# Reshaping a Two-Helix Minibinder for an ABM Domain

An arginine projects from a helical stretch of the target, an ABM domain-containing protein, with a phenylalanine and a second arginine nearby. A 78-residue minibinder lays two helices across this site. Every structure and statement about binding here comes from computation, not experiment.

Target sequence: MITEIATLRIDSAKSAEFEAAVAAAATYFKADAGCHGMSLEKVIEDPGVYNLRVLWETVEAHTVGFRGSDNFQQWRALAGPFFIEPPKVVHCETVGNYF

Starting binder: SIDERFKNRIKQIIQNIKNFIEKIEEKLKELEEAIKKGSSKEEIEKIANEIKNLIWDIAMDMSDIILAIKQYLRELNQ

The two are predicted to dock like this:
């Protein structure tokens, strides 16, 4: 299991619409066999910035499997119109669960 | 083997890039048709934004190739 962290920048005036679009898109992540979790975090210090956290079986489940799928196209159709910068993506492995 | 996993990962990322390029070609034809028809500014901007997002998707896939190379080199050094 690895965690994708995608940093997304949008117009903060459209936060409610964006959050609704991401919620509607969750079904396309859930339908992907390599995806095991999805959440959206709003950055308190910069309200136009969000972190999308997605739990994948492997990096390739995200970068090859999901990104090559029709489910990805549906996600992008809902969320893509809100992006004002390219998404910035990293993949992380858990080194510890402390409590 | 790690060599075969690496080769397959690169091939699949390249295939995804090719698919995004095909979508861009389709959208460029839509844009050309919209301009020829005298479509509204809003319609033209919508198509342009879709092309922009596809370009961003390609850029991300190119970065994933670099990530795959770095991971492969780390595995060879273990």
């Amino acid at each position: 299991m690895i965690t994708e962290i995608a940093t997304l920048r949008i117009d903060s005036a459209k936060s409610a619409e964006f959050e609704a679009a991401v919620a509607a898109a969750a079904t396309y992540f859930k339908a992907d066999a390599g995806c095991h979790g999805m959440s959206l975090e709003k950055v308190i210090e910069d309200p136009g910035v969000y972190n999308l956290r997605v739990l994948w079986e492997t990096v390739e489940a995200h970068t090859v499997g999901f990104r090559g799928s029709d489910n990805f196209q549906q996600w992008r159709a809902l969320a893509g119109p809100f992006f004002i910068e390219p998404p910035k993506v990293v993949h992380c492995e858990t080194v510890g669960n402390y409590f | 083997s790690i060599d075969e996993r690496f080769k397959n990962r690169i091939k699949q990322i390249i295939q995804n890039i090719k698919n995004f390029i095909e979508k861009i070609e389709e959208k460029l034809k839509e844009l050309e048709e919209a301009i020829k028809k005298g479509s509204s500014k809003e319609e033209i901007e919508k198509i342009a934004n879709e092309i922009k997002n596809l370009i961003w998707d390609i850029a991300m896939d190119m970065s994933d190739i670099i990530l795959a190379i770095k991971q492969y080199l780390r595995e060879l050094n273990q």

Each variant is built on the baseline, the best design so far, and compared with it.

## The first helix and the target's Phe72

What happens when F20L puts leucine in the binder's first helix? The variant is predicted to bind worse. Phe20 rests against the target's Phe72, whereas the leucine version has no reliably modelled pose. Leucine is still hydrophobic, so the ring's size or flat shape probably matters.

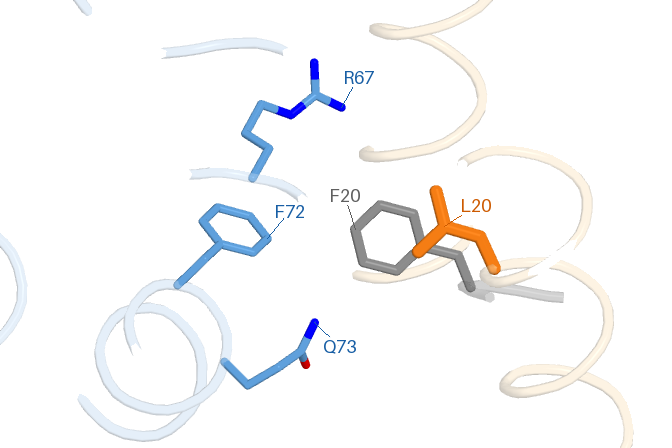
F20L beside the target's Arg67, Phe72 and Gln73, with the old side chain gray, the new one orange and target residues blue. Only one of the repeated predictions is pictured each time, with dashes for its possible hydrogen bonds; the description keeps to bonds found in a majority of the models.

How does the binder respond to N16Y? Predicted affinity is lower. Asn16 hydrogen-bonds to the backbone of the target's Val64, and with tyrosine the binder's placement becomes uncertain. The long aromatic side chain likely cannot reproduce the compact amide's geometry.

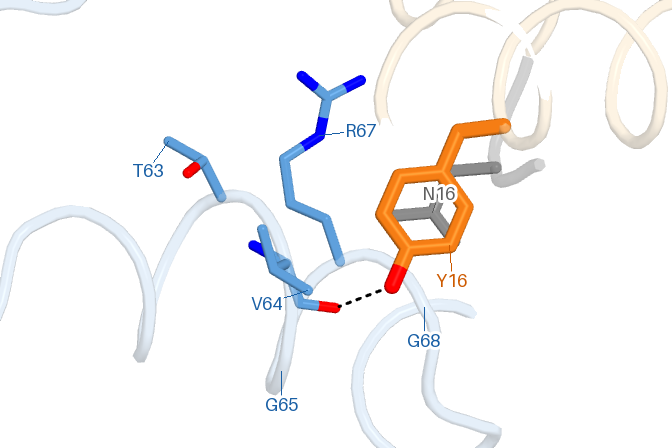
N16Y near the target's Thr63, Val64 and Arg67.

What does an acid do at binder position 20, in F20E? This variant is predicted to bind more weakly. The Phe20 contact with the target's Phe72 is removed, and no dependable pose emerges. Despite the arginines nearby, a carboxylate seems a poor substitute for ring packing.

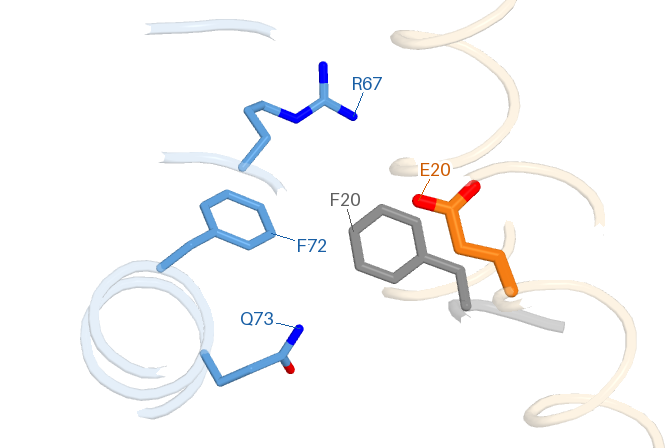
F20E with the target's Arg67, Phe72 and Gln73.

And the shorter acid, F20D? It too is predicted to bind worse, with no clear docking arrangement. Aspartate offers little nonpolar surface to the target's Phe72, which fits the same reading.

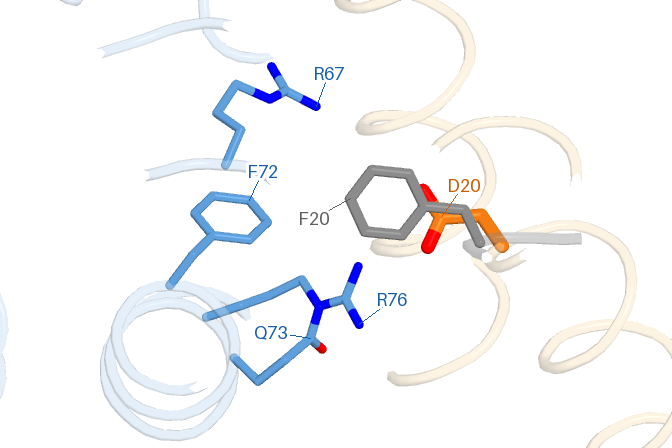
F20D with the target's Arg67, Phe72, Gln73 and Arg76.

What comes of combining I13W, F20L and D57T? Predicted affinity falls. In the baseline, Ile13 grazes the target's Val64 and Phe20 meets Phe72. The binder's Asp57 also lies against Phe72, forms a salt bridge with Arg76 and has a backbone hydrogen bond with Arg67. The variant cannot be placed with confidence, and since F20L is unfavorable alone, the other changes cannot be judged.

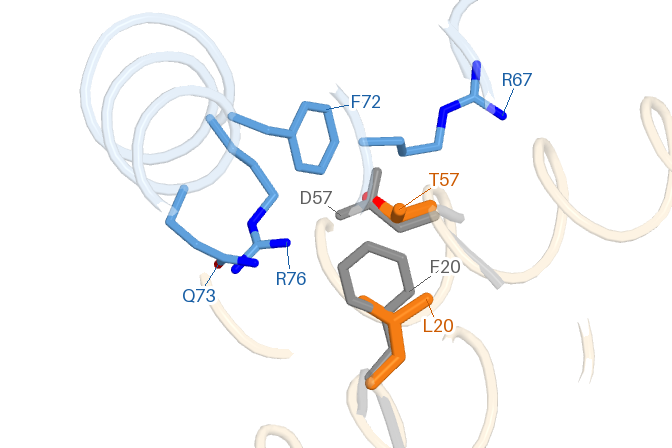
D57T and F20L around the target's Arg67, Phe72, Gln73 and Arg76.

## The second helix, from Val89 to the target's arginines

Where does S63K, in the binder's second helix, lead? The variant is predicted to bind better and becomes the baseline. Ser63 has no stable partner, while the longer lysine just reaches Val89 on a target strand. The binder's Asp64 also gains a hydrogen bond to the target's Thr63, so the benefit may be partly indirect.

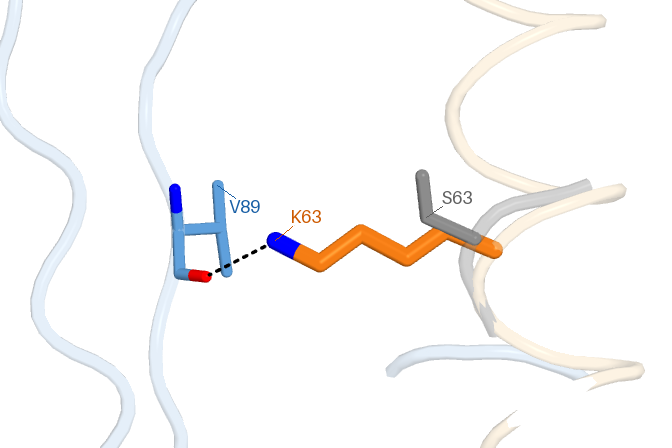
S63K beside the target's Val89.

How does D57N, which turns an acid into an amide, compare? Predicted affinity is far lower. In this baseline, Asp57 forms salt bridges with the target's Arg67 and Arg76, alongside its backbone hydrogen bond and Phe72 packing. Asparagine is almost the same size yet yields no trustworthy pose, which points to the negative charge as the important feature.

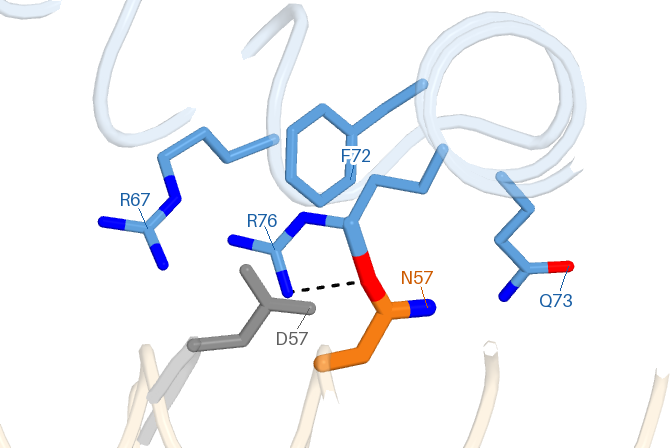
D57N among the target's Arg67, Phe72, Gln73 and Arg76.

What follows from Q12M, N53Y and D57F together? The variant is predicted to bind far more weakly, and its position on the target is unresolved. In the baseline, Gln12 leans on the target's Val64, Asn53 sits against Gly80 and hydrogen-bonds to its backbone, and Asp57 pairs with the arginines. All of these polar side chains give way to more hydrophobic ones, so no single change can be blamed.

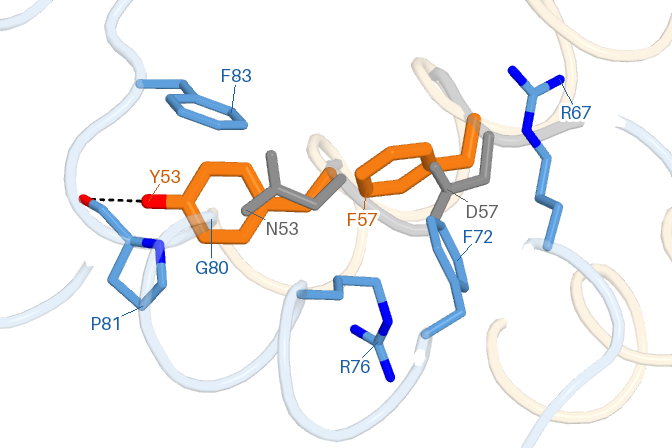
N53Y and D57F near the target's Arg67, Phe72, Arg76 and Gly80.

What does D57F do alone? It is predicted to bind worse. The new ring packs against the target's Phe72 and Arg76, but Asp57's salt bridges and backbone hydrogen bond disappear. Elsewhere, the binder's Phe20 meets Arg67, its Leu54 meets Arg76, and its Asp64 trades the Thr63 hydrogen bond for a salt bridge with Arg67. These contacts apparently make up for the missing acid only in part, and the steeper fall of the triple variant suggests that Q12M, N53Y or both add a cost there.

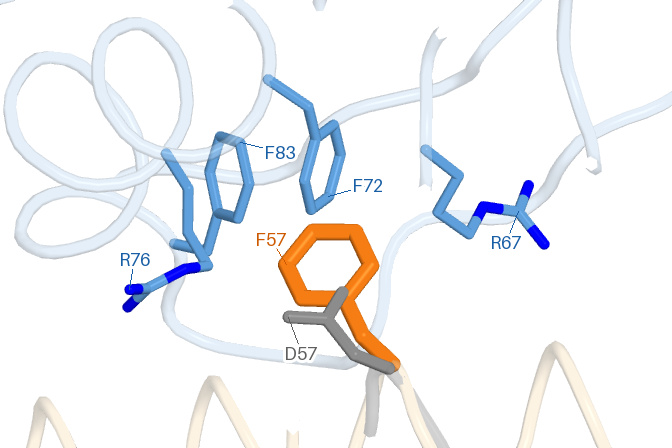
D57F with the target's Arg67, Phe72, Arg76 and Phe83.

## Around the target's Gln73, Phe72 and Gly80

What is the effect of K23Q in the binder's first helix? Predicted affinity is higher, and the change is kept. Lys23 lies against the target's Gln73, which glutamine only brushes, while the binder's Leu54 gains contact with Arg76. Removing a positive charge near the target's arginines may help, though the contacts do not establish this.

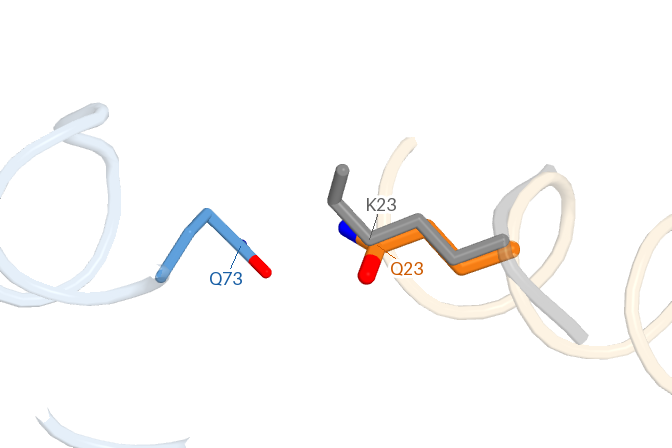
K23Q next to the target's Gln73.

How does the binder fare with F20V? It is predicted to bind far worse. Phe20 reaches the target's Phe72, but the short, branched valine makes no lasting target contact. The binder's Asn16 also loses its hydrogen bond to the Val64 backbone, suggesting that the ring helps seat the first helix.

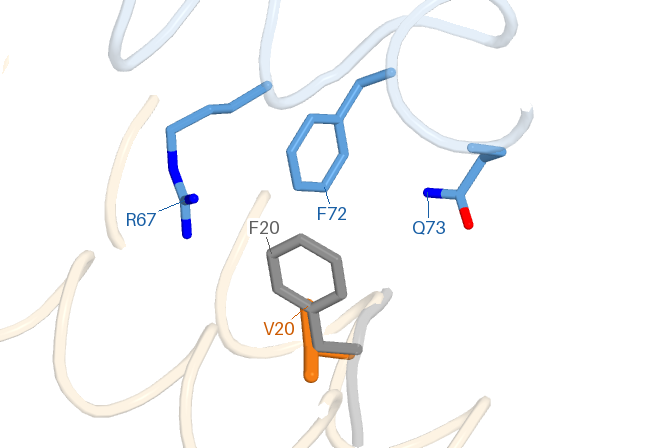
F20V facing the target's Arg67, Phe72 and Gln73.

What about N53I in the second helix? Predicted affinity is about the same, so Asn53 stays. Isoleucine gives up the hydrogen bond to the backbone of the target's Gly80, still touches that residue and adds packing against Arg76. The exchange appears roughly even.

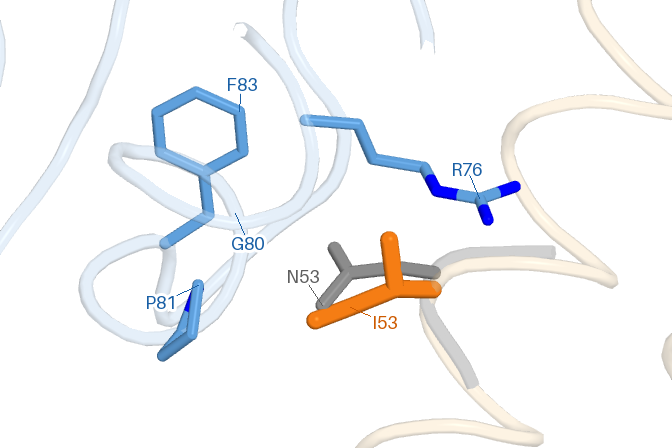
N53I near the target's Arg76, Gly80, Pro81 and Phe83.

## The target's Val59 and Glu60

What do I58V, I66K and Q71M do as a group? The variant is predicted to bind more tightly, and all three changes enter the baseline. Binder positions 58 and 66 have no steady target contact before or after, while Met71 packs against the target's Val59, which Gln71 only skims. The binder's Ile13 settles against Val64, although its Leu54 loses Arg76 and its Asp64 loses the Thr63 hydrogen bond. Methionine against valine is a plausible hydrophobic gain, but no variant isolates it.

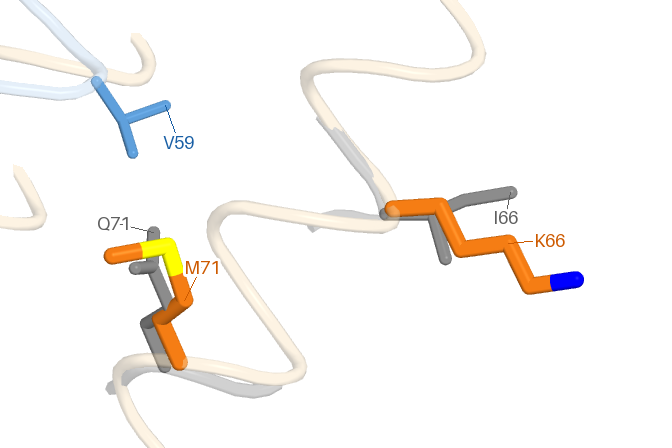
Q71M and I66K, shown with the target's Val59.

How does R9T, early in the first helix, turn out? It is predicted to bind better and is carried forward. Arg9 both packs against the target's Glu60 and forms a salt bridge with it, whereas threonine keeps only the packing. The contacts do not explain the gain, though a smaller, less flexible side chain may be easier to accommodate.

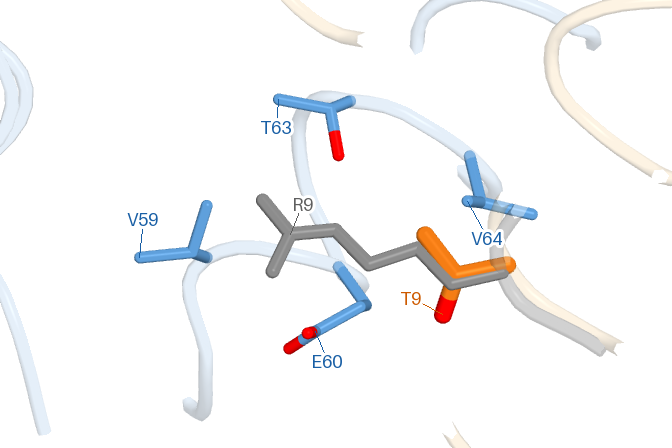
R9T near the target's Val59, Glu60, Thr63 and Val64.

## The center and edges of the interface

What happens with M60Q, midway along the binder's second helix? Predicted binding is essentially unchanged, and Met60 remains. Both side chains lie against the target's Arg67 and Val89, so similar reach may count for more here than polarity.

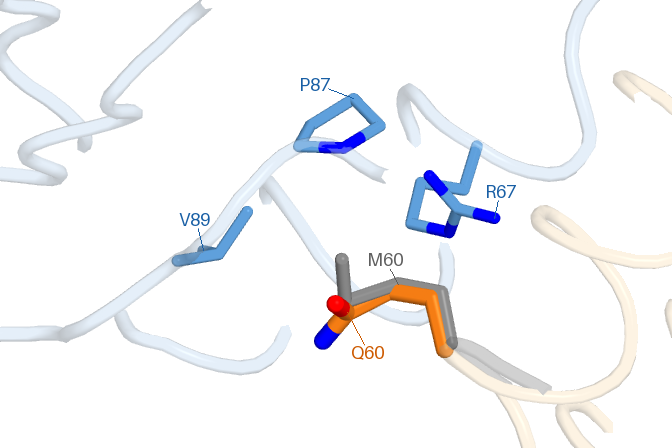
M60Q with the target's Arg67, Pro87 and Val89.

What does R5A do near the binder's N-terminus? Predicted affinity holds about level, so the baseline keeps Arg5. Its salt bridge with the target's Glu60 vanishes, and alanine makes no replacement contact. This peripheral charge pair seems to contribute little.

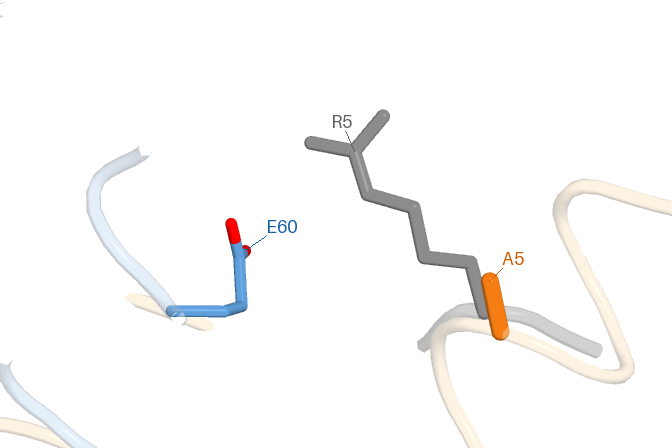
R5A beside the target's Glu60.

And I44V in the second helix? The variant is predicted to bind about as well, and the change is not adopted. Neither side chain has a stable contact with the target, consistent with a conservative swap away from the interface.

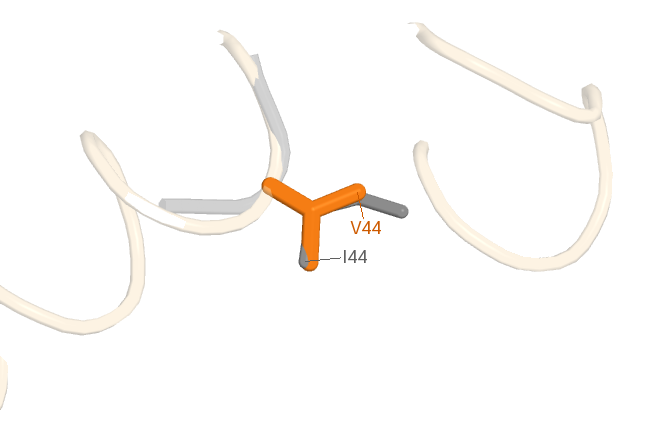
I44V, with no target residue close enough to be drawn.

## What this target wants from a binder

The best design overall carries R9T, K23Q, I58V, S63K, I66K and Q71M. It is predicted to bind far better than the starting binder, with a confidently modelled interface.

Final binder: SIDERFKNTIKQIIQNIKNFIEQIEEKLKELEEAIKKGSSKEEIEKIANEIKNLIWDVAMDMKDIKLAIKMYLRELNQ

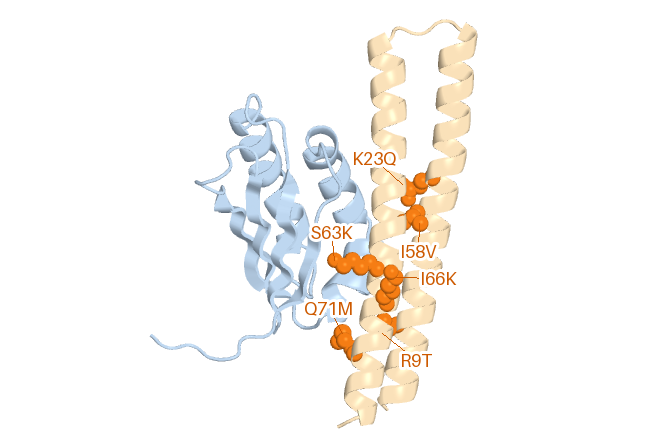
The final complex, with the target pale blue, the binder pale orange and side chains that differ from the start as orange spheres.

The predictions favor a binder built around Phe20 and Asp57: an aromatic ring against the target's Phe72, and a carboxylate between its Arg67 and Arg76. They also favor Asn16 over tyrosine, with its small amide bonded to the target's Val64 backbone. The binder's Asp61 pairs with Arg67, its Trp56 covers the loop at Phe83, Glu85 and Pro86, and its Leu67 rests on His91, though none of these is tested by a change.

Around that core, the predictions favor threonine at binder position 9, glutamine at 23 and lysine at 63, which in the final model hydrogen-bonds to the target's Val89 backbone. Met71 against the target's Val59 is supported only as part of a group. Binder positions 5, 44, 53 and 60 tolerate the substitutions tried.

The changes to avoid, by these predictions, are aliphatic or acidic side chains at binder position 20, a bulky ring at 16 and loss of the charge at 57. Salt bridges appear unequal here: those to the target's Glu60 look expendable, while those from Asp57 to its arginines look central.